# Design review: a minibinder against a DUF167 protein

The target is a DUF167 domain-containing protein from a Desulfurococcaceae archaeon, and the sequence shown may be one domain of it.

Target sequence: MPLSELRESILRAIRKNLSETGEGVTLIVRVETGSNESYLTIEGDELVFKTRETSESKLNAVLVGFLSRELRIPSSRIDVVYGHRSHIKRLLVRDVGIEDLEGRLLRAIKLI

Starting binder, 82 residues: SSELARKIAKLIVKLLKRKSDDELGEIVERNAKALGVSPALIVQVFVVAKDYEEDREAFERILKNLGGKPEEFYELLKKEAQ

Structure prediction before any mutation:
């Protein structure tokens, strides 16, 4: 398989979790609590945030803070817009292009 | 492990030389199998290594996650540039 196709395959899997909007890009993330380590990964085509945090009331803040640091996007530009009480959350990342966000995510995810 | 990180660093230097897209892909797939890692991991390191001056923190974090040291990679790059 050509290198460009290998790269596009990874980016396509990431892109399935993203949708363009007039304000930026929405991002779907599944949260897994009680992990020994906090990191973002991809399982199949799903973005998964694994966190040490076990408190349901803190998950939104923990996820936004993590994404802000790893994607280098100010936390004021990242909001949970759906799934506040769900482990499947949709976030809006404002003022970013989808290709830019795909690239930031490719660099941020933990791969094996 | 530092040995894995070292092998990946040498592979990345090889990939940074001009080769066809098909040839690069074959090298990635063959070496991923030999090293016991996903092709996605090698592509990730390659992408970040091409633009390490723009996102040095991400590159160094990925190398450290593999058990490697960034200074060793920079020495390999310098050596292979000749």
């Amino acid at each position: 398989m050509p290198l460009s196709e290998l790269r596009e395959s990874i980016l396509r899997a990431i892109r399935k979790n993203l949708s363009e909007t007039g304000e930026g890009v929405t991002l779907i993330v599944r949260v897994e609590t009680g992990s020994n380590e906090s990191y973002l990964t991809i399982e199949g085509d799903e973005l998964v945030f694994k966190t040490r945090e076990t408190s349901e009331s803190k998950l939104n803040a923990v996820l936004v803070g993590f994404l802000s640091r790893e994607l280098r996007i100010p936390s004021s530009r990242i909001d949970v817009v759906y799934g506040h009480r769900s482990h499947i959350k949709r976030l809006l990342v404002r003022d970013v292009g989808i290709e830019d966000l795909e690239g930031r995510l490719l660099r941020a995810i933990k791969l094996i | 492990s530092s040995e894995l990180a070292r092998k990946i660093a040498k592979l990345i230097v090889k990939l940074l030389k001009r080769k066809s897209d098909d040839e690069l892909g074959e090298i990635v797939e063959r070496n991923a199998k030999a090293l016991g890692v996903s092709p996605a991991l090698i592509v990730q390191v390659f992408v970040v290594a091409k633009d390490y001056e723009e996102d040095r923190e991400a590159f160094e974090r990925i190398l450290k996650n593999l058990g490697g040291k960034p200074e060793e990679f920079y020495e390999l790059l310098k050596k292979e540039a000749q």

The site combines both ends of the target chain. Met1, Leu3, Leu6 and Ile10 offer hydrophobic surface at the N-terminus, as do Leu106, Leu111 and Ile112 at the C-terminus. Target Arg7, Glu70, Arg72 and Arg107 add charge.

In the starting design, binder helix 2 meets the target's N-terminus, helix 3 contacts both terminal segments, and helix 4 faces target Glu70 and Arg72. All structures and binding outcomes here are computational predictions, not experimental measurements. Every substitution is on the binder and is made on the running best, initially the starting design.

## Trial 1: Glu26Asn, Leu41Glu, Gln44Trp, Glu57Lys

With Glu26Asn, Leu41Glu, Gln44Trp and Glu57Lys on the binder, predicted binding is far down against the running best. Originally, binder Leu41 rests against target Leu111 and Ile112, binder Gln44 hydrogen-bonds to the backbone of target Leu106 and Ile109, and binder Glu57 pairs with target Arg72. The variant cannot be placed reliably. Burying a charge, losing hydrogen bonds and setting lysine beside arginine could each contribute.

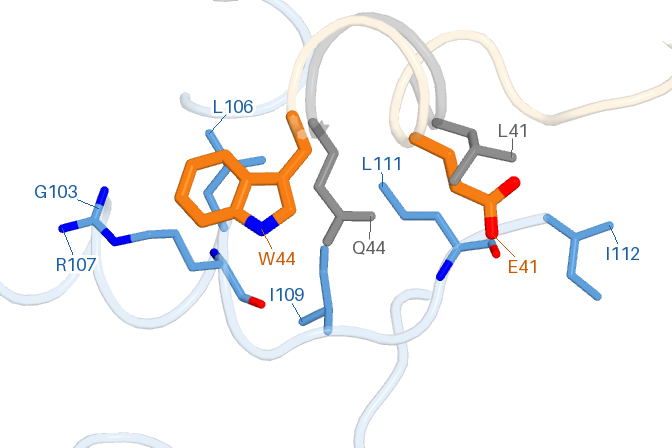
Gln44Trp and Leu41Glu are overlaid on the earlier pose near target Leu106, Ile109, Leu111 and Ile112, with old side chains gray, new ones orange and target residues blue. Throughout, dashed lines are the polar contacts of just the one model drawn; the discussion ignores those that don't recur across predictions.

## Trial 2: Asp21Phe, Leu24Val, Gln44Leu, Val48Asp

According to the prediction, the Asp21Phe, Leu24Val, Gln44Leu and Val48Asp variant binds far worse than the running best. No dependable complex emerges. Binder positions 21 and 44 lose their hydrogen-bonding side chains, while the residues lying against target Leu3 and Arg107 also change, so the cause cannot be isolated.

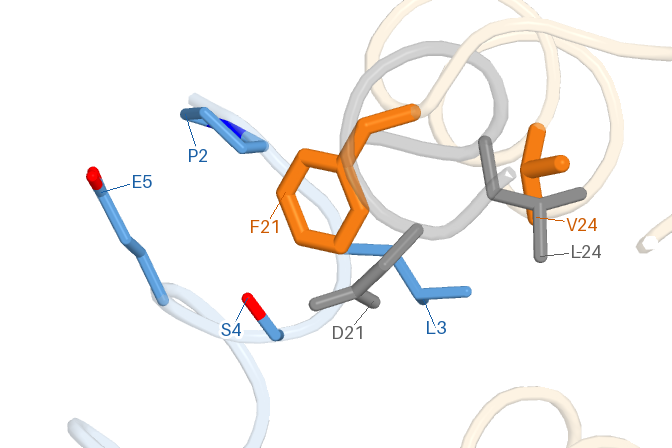
Asp21Phe and Leu24Val are shown with target Pro2, Leu3, Ser4 and Glu5.

## Trial 3: Glu29Ser, Glu57Gly, Ala58Glu, Arg61Tyr

This trial tries Glu29Ser, Glu57Gly, Ala58Glu and Arg61Tyr; modelled binding drops sharply. The substitutions remove the charges that link binder Glu57 to target Arg72 and binder Arg61 to target Glu70, and shorten the side chain holding target Met1. Glycine may also loosen helix 4, but the new binding geometry is too uncertain to tell.

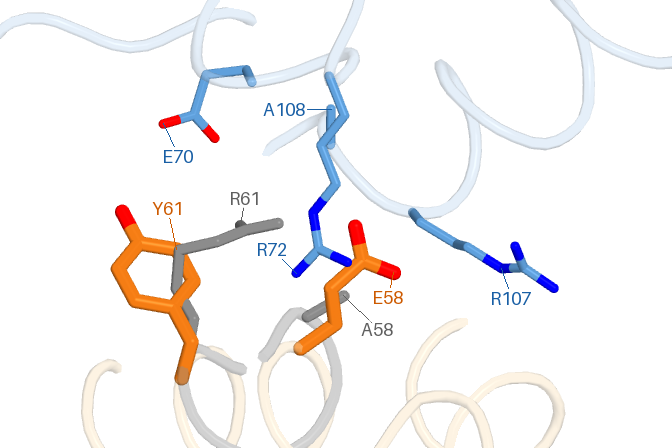
Ala58Glu and Arg61Tyr are shown with target Glu70, Arg72 and Arg107.

## Trial 4: Asp21Tyr

Bearing Asp21Tyr, the binder is predicted to bind less strongly. Binder Asp21, in helix 2, hydrogen-bonds to the backbone of target Leu3 and Ser4 and to the Ser4 side chain. Tyrosine keeps only a bond between main chains, with target Leu3. Nearby, the bond to target Met1 passes from binder Glu29 to the backbone of binder Gly25. A short carboxylate probably caps the start of the target helix, where backbone amides need partners, in a way tyrosine cannot.

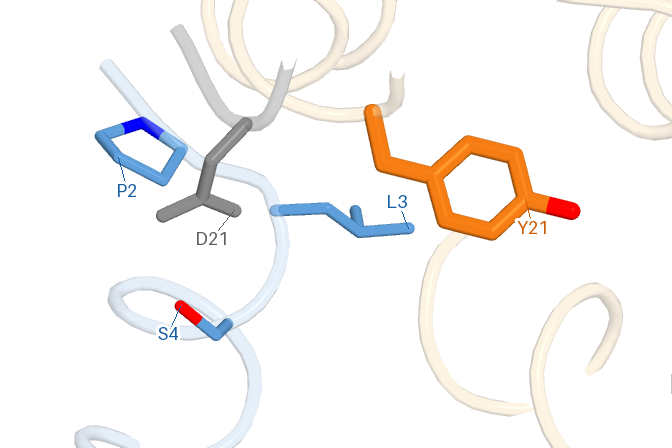
Asp21Tyr is shown with target Pro2, Leu3 and Ser4.

## Trial 5: Asp55Ser

If the binder takes on Asp55Ser, its engagement with the target is expected to be roughly preserved. Binder Asp55, in a loop, forms salt bridges with target Arg72 and Arg107, whereas serine only grazes the latter. These bridges apparently add little, perhaps because water competes for the charges. The substitution is not kept.

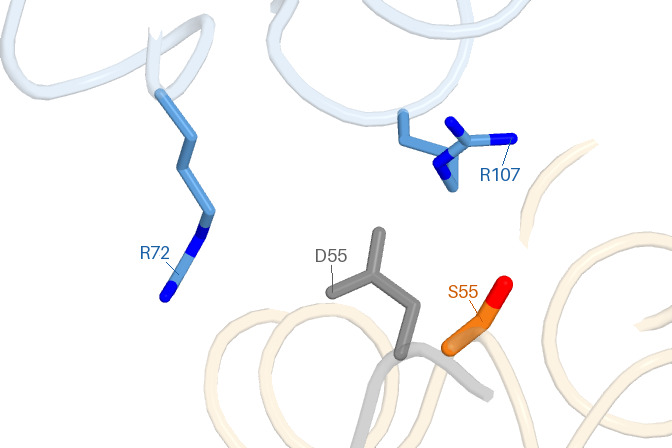
Asp55Ser is shown with target Arg72 and Arg107.

## Trial 6: Val43Leu

Against the running best, the Val43Leu variant loses heavily on predicted affinity. Binder Val43, in helix 3, nestles among target Leu6, Arg7 and Ile10, and with leucine the model finds no convincing arrangement. Since both residues are hydrophobic, size or shape is the likely problem.

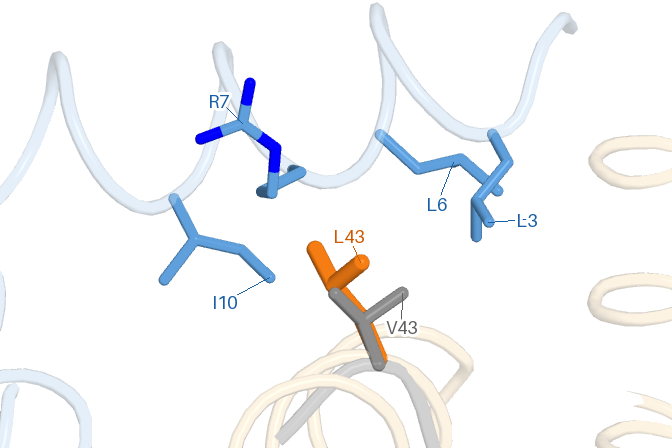
Val43Leu is overlaid on the earlier pose with target Leu3, Leu6, Arg7 and Ile10.

## Trial 7: Ser38Leu

Ser38Leu on the binder leaves computed binding about flat. Binder Ser38 hydrogen-bonds from a loop to the backbone of target Ile112. Leucine gives this up and only brushes target Leu111, while binder Asp21 and Leu66 gain packing against target Leu3 and Ile112, respectively. Either the changes offset each other or the serine bonds matter little. The starting design remains the running best.

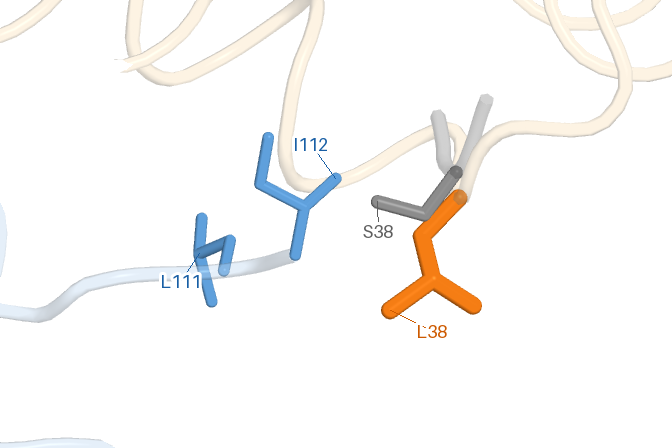
Ser38Leu is shown with target Leu111 and Ile112.

## Trial 8: Leu11Val

According to the prediction, the Leu11Val variant binds better than the running best. Binder position 11 lies in helix 1, and neither residue there makes lasting contact with the target. Elsewhere, binder Ser38 loses its bonds to target Ile112, and binder Val47 loses contact with target Arg7. The contacts do not explain the gain, though a change in the binder's internal packing is possible. Leu11Val is carried forward.

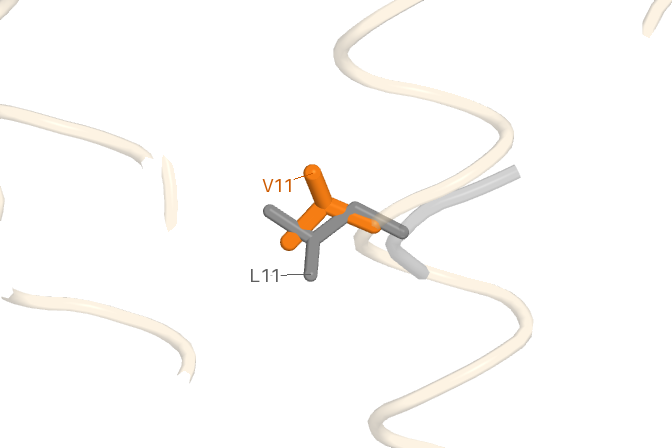
Leu11Val is shown with no target residue close enough to draw.

## Trial 9: Asp22Glu, Gly25His, Gln44Met, Asp55Glu

Asp22Glu, Gly25His, Gln44Met and Asp55Glu are tried together; binding drops steeply, per the model. No trustworthy placement results. Methionine cannot reproduce the hydrogen bonds of binder Gln44, and histidine may crowd target Met1, Pro2, Leu3 and Leu6, which binder Gly25 only skims. Neither effect is tested separately here.

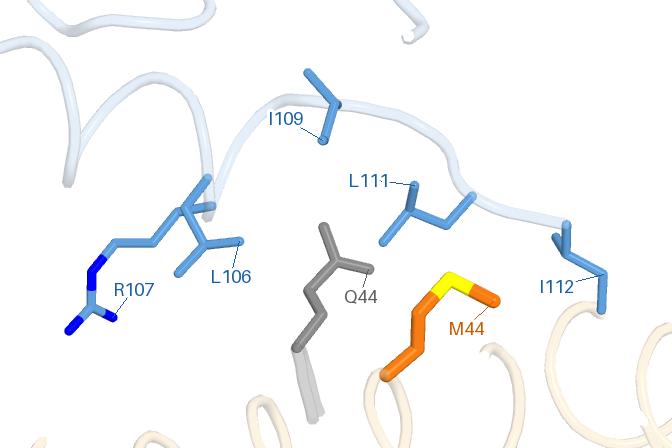
Gln44Met is overlaid on the earlier pose with target Leu106, Ile109 and Leu111.

## Trial 10: Val47Asp

Bearing Val47Asp, the binder has essentially unchanged predicted binding strength. In helix 3, valine's hydrophobic contact with target Leu106 gives way to a salt bridge with target Arg7, and binder Ser38 regains its bonds to target Ile112. The position seems to accept either chemistry because both kinds of partner are within reach. The running best keeps valine.

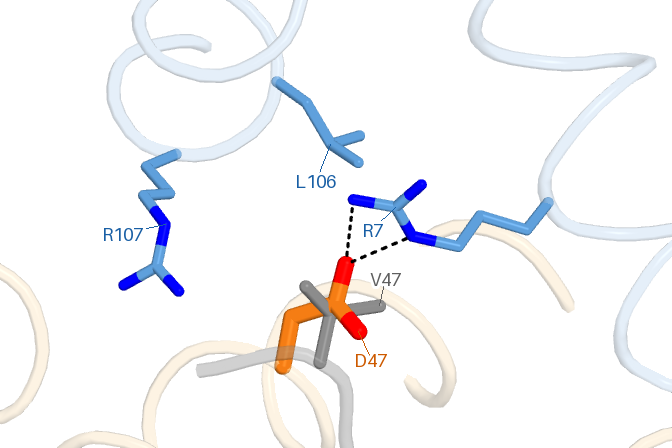
Val47Asp is shown with target Arg7, Leu106 and Arg107.

## Trial 11: Gly25Ala, Val28Ile, Glu29Lys, Leu66Phe

If the binder takes on Gly25Ala, Val28Ile, Glu29Lys and Leu66Phe, its engagement is expected to be severely impaired. Beforehand, binder Val28 touches target Leu6, binder Glu29 bonds to the backbone of target Met1, and binder Leu66 meets target Ile112. The new contacts cannot be established. All four residues grow, which suggests crowding, and lysine cannot accept a hydrogen bond as glutamate can.

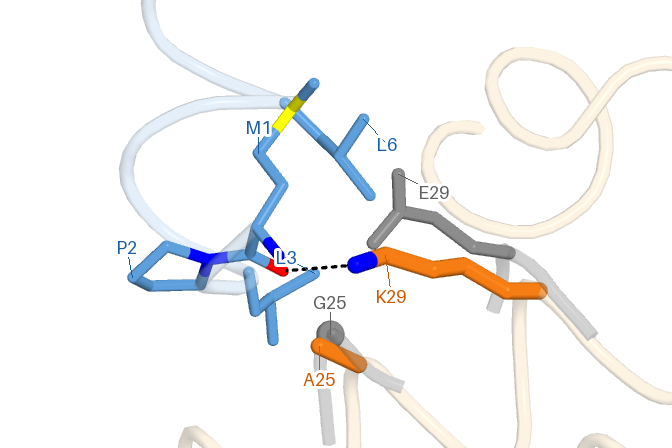
Gly25Ala and Glu29Lys are shown with target Met1, Pro2, Leu3 and Leu6.

## Trial 12: Asp21Met, Asp22Tyr, Leu41Tyr, Asp55Ser

Against the running best, the Asp21Met, Asp22Tyr, Leu41Tyr and Asp55Ser variant loses by a wide margin on computed affinity. Its position on the target is unresolved. Asp55Ser alone is about neutral in trial 5, so likelier causes include losing the carboxylate beside target Leu3 and Ser4 and pressing a bulky ring against target Leu111 and Ile112.

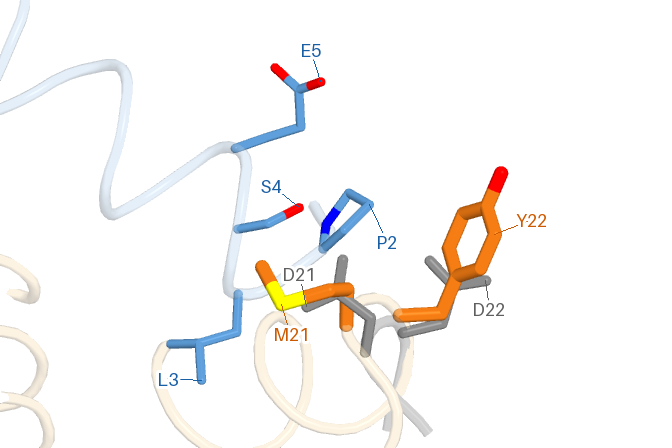
Asp21Met and Asp22Tyr are overlaid on the earlier pose with target Pro2, Leu3 and Ser4.

## Trial 13: Gln44Thr

With Gln44Thr on the binder, predicted binding is far down. From helix 3, binder Gln44 reaches the backbone of target Leu106 and Ile109 while lying against target Leu111. The threonine variant yields no reliable complex. Threonine is polar too, but probably too short to reach the backbone where the target helix gives way to its tail.

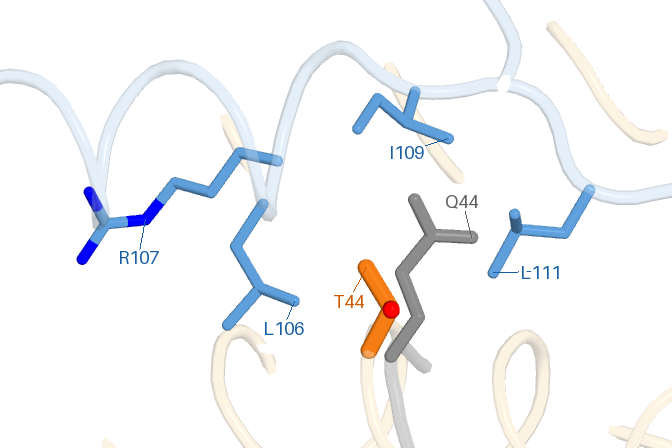
Gln44Thr is shown with target Leu106, Arg107, Ile109 and Leu111.

## Trial 14: Leu24Gln

The prediction has the Leu24Gln variant binding about as well as the running best. Both side chains sit against target Leu3 from helix 2, and binder Ser38 recovers its bonds to target Ile112. Glutamine's methylene groups may supply enough nonpolar surface for this contact. The substitution is not carried forward.

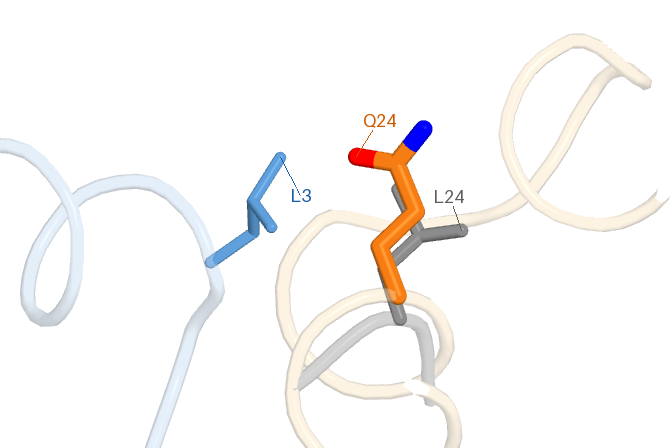
Leu24Gln is shown with target Leu3.

## Trial 15: Asp21Leu, Val28Ile, Leu41Met, Arg61Gln

This trial tries Asp21Leu, Val28Ile, Leu41Met and Arg61Gln; modelled binding falls a long way. The model settles on no clear orientation. Leucine lacks the polar group that binder Asp21 offers target Leu3 and Ser4, and glutamine cannot keep binder Arg61's salt bridge with target Glu70. The two hydrophobic swaps may also disturb the fit.

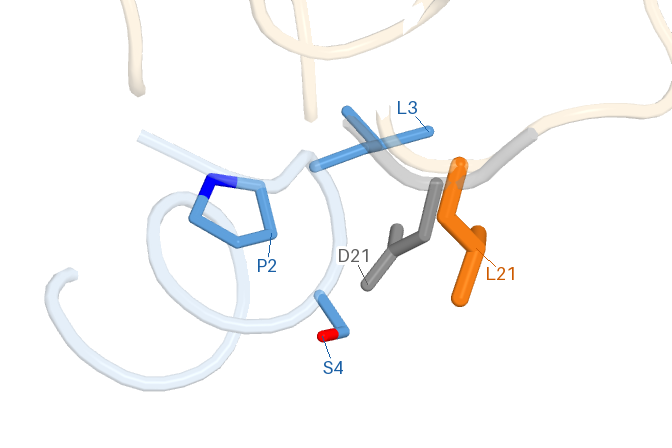
Asp21Leu is overlaid on the earlier pose with target Pro2, Leu3 and Ser4.

## Trial 16: Gln44Leu

Bearing Gln44Leu, the binder is predicted to bind much less strongly. No credible bound structure is obtained. Leucine might suit target Leu111, but its side chain cannot hydrogen-bond to the backbone of target Leu106 and Ile109. Together with the threonine result, this suggests that binder position 44 needs both reach and a polar tip.

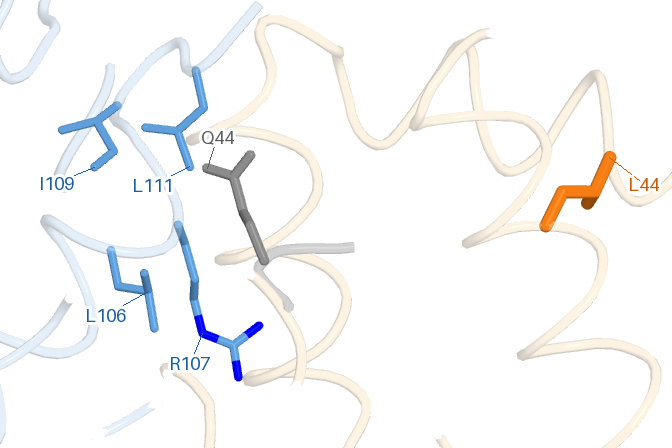
Gln44Leu is overlaid on the earlier pose with target Leu106, Ile109 and Leu111.

## Trial 17: Asp21Glu, Val43Tyr, Val48Ile, Ile62Leu

If the binder takes on Asp21Glu, Val43Tyr, Val48Ile and Ile62Leu, its engagement is expected to be greatly impaired. Binder Glu21 keeps only part of aspartate's network, losing the bond to the target Ser4 side chain among others. Binder Tyr43 adds contact with target Leu3 and Leu106 and a hydrogen bond to target Arg7, while binder positions 48 and 62 change little. Binder Glu29 and Arg61 lose their bonds to the target backbone. The ring's extra contacts may come at the expense of the surrounding fit.

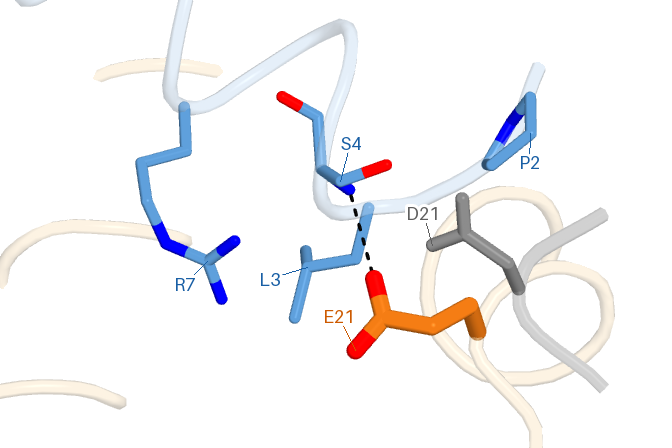
Asp21Glu is shown with target Pro2, Leu3, Ser4 and Arg7.

## Trial 18: Ser38Pro, Val47Ile, Asp51Glu, Leu66Ile

Against the running best, the Ser38Pro, Val47Ile, Asp51Glu and Leu66Ile variant wins on predicted affinity. Binder Pro38 settles against target Ile112, where serine has no persistent contact in the running best, and binder Ile66 keeps leucine's contact with that same residue. Binder Ile47 meets target Arg7 instead of Leu106, and binder Asn65 gains contact with target Lys110.

In helix 3, binder Glu51 forms a salt bridge with target Arg107, which the shorter aspartate hardly reaches. Added reach and fuller nonpolar cover of the target's tail are plausible reasons, but no single substitution can be credited. All four are carried forward.

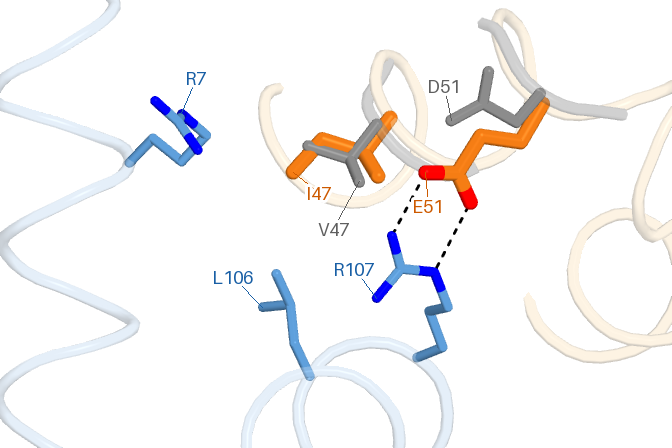
Val47Ile and Asp51Glu are shown with target Arg7, Leu106 and Arg107.

## Trial 19: Asp21Glu, Val43Tyr, Glu54Gly, Ile66Leu

With Asp21Glu, Val43Tyr, Glu54Gly and Ile66Leu on the binder, computed binding is far down against the running best. Binder Glu21 again misses the hydrogen bond to the target Ser4 side chain, and binder Tyr43 again spreads onto target Leu3 and Leu106. Binder Gly54 only grazes target Arg72, and binder Leu66 still meets target Ile112.

Binder Asp55 gains a salt bridge with target Arg107, but binder Glu29 loses its bond to target Met1, and binder Ile47 leaves target Arg7. The pair shared with trial 17, Asp21Glu and Val43Tyr, is the likely cause, though their effects cannot be separated.

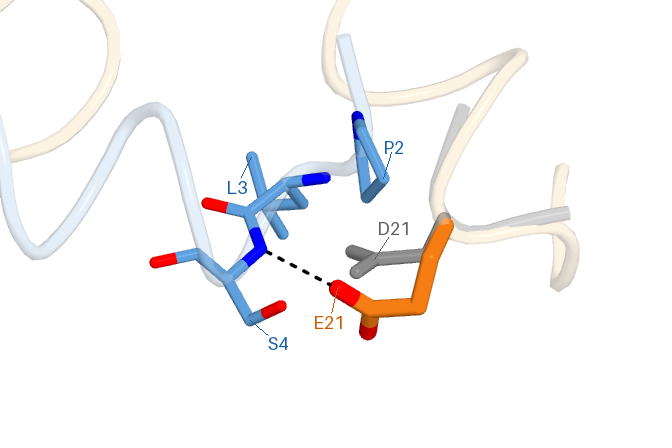
Asp21Glu is shown with target Pro2, Leu3 and Ser4, with the old binder laid onto the new pose.

## Final design: Leu11Val, Ser38Pro, Val47Ile, Asp51Glu, Leu66Ile

The overall best is the trial 18 design, which includes Leu11Val from trial 8. It is predicted to bind far better than the starting design, and its interface is modelled with confidence.

Final sequence: SSELARKIAKVIVKLLKRKSDDELGEIVERNAKALGVPPALIVQVFIVAKEYEEDREAFERILKNIGGKPEEFYELLKKEAQ

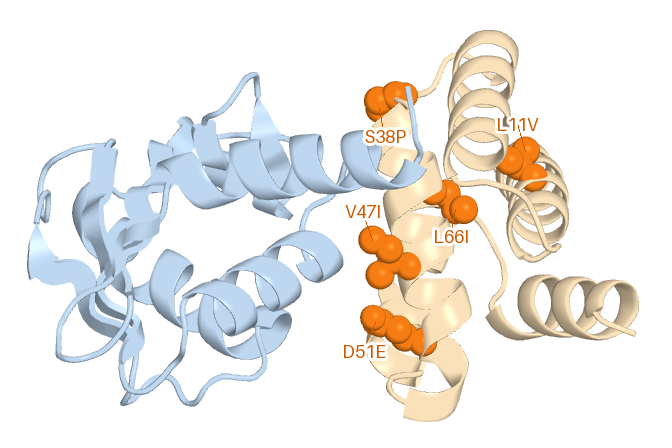
The final complex shows the target in pale blue and the binder in pale orange, with side chains that differ from the start as orange spheres.

## What this target wants from a binder

The predictions favor a binder that hydrogen-bonds to the backbone at both ends of the target. Binder position 21 does best with aspartate beside target Leu3 and Ser4, and position 44 with glutamine reaching target Leu106 and Ile109. Between them, compact binder Val43 fits against target Arg7 and Ile10. Single substitutions support all three preferences.

The predictions also favor binder Pro38 and Ile66 around target Ile112, Ile47 against target Arg7 and Glu51 paired with target Arg107, though only as a set. Binder Val11 helps without a contact to explain it. Binder Glu29, Leu41, Glu57 and Arg61 are reasonable to retain, but none is tested alone.

Binder Leu24Gln, Ser38Leu, Val47Asp and Asp55Ser each leave predicted binding about level, so those positions have some latitude. The predictions argue against replacing binder Asp21, shortening Gln44 or removing its amide, and enlarging Val43, even when the larger side chain touches more of the target.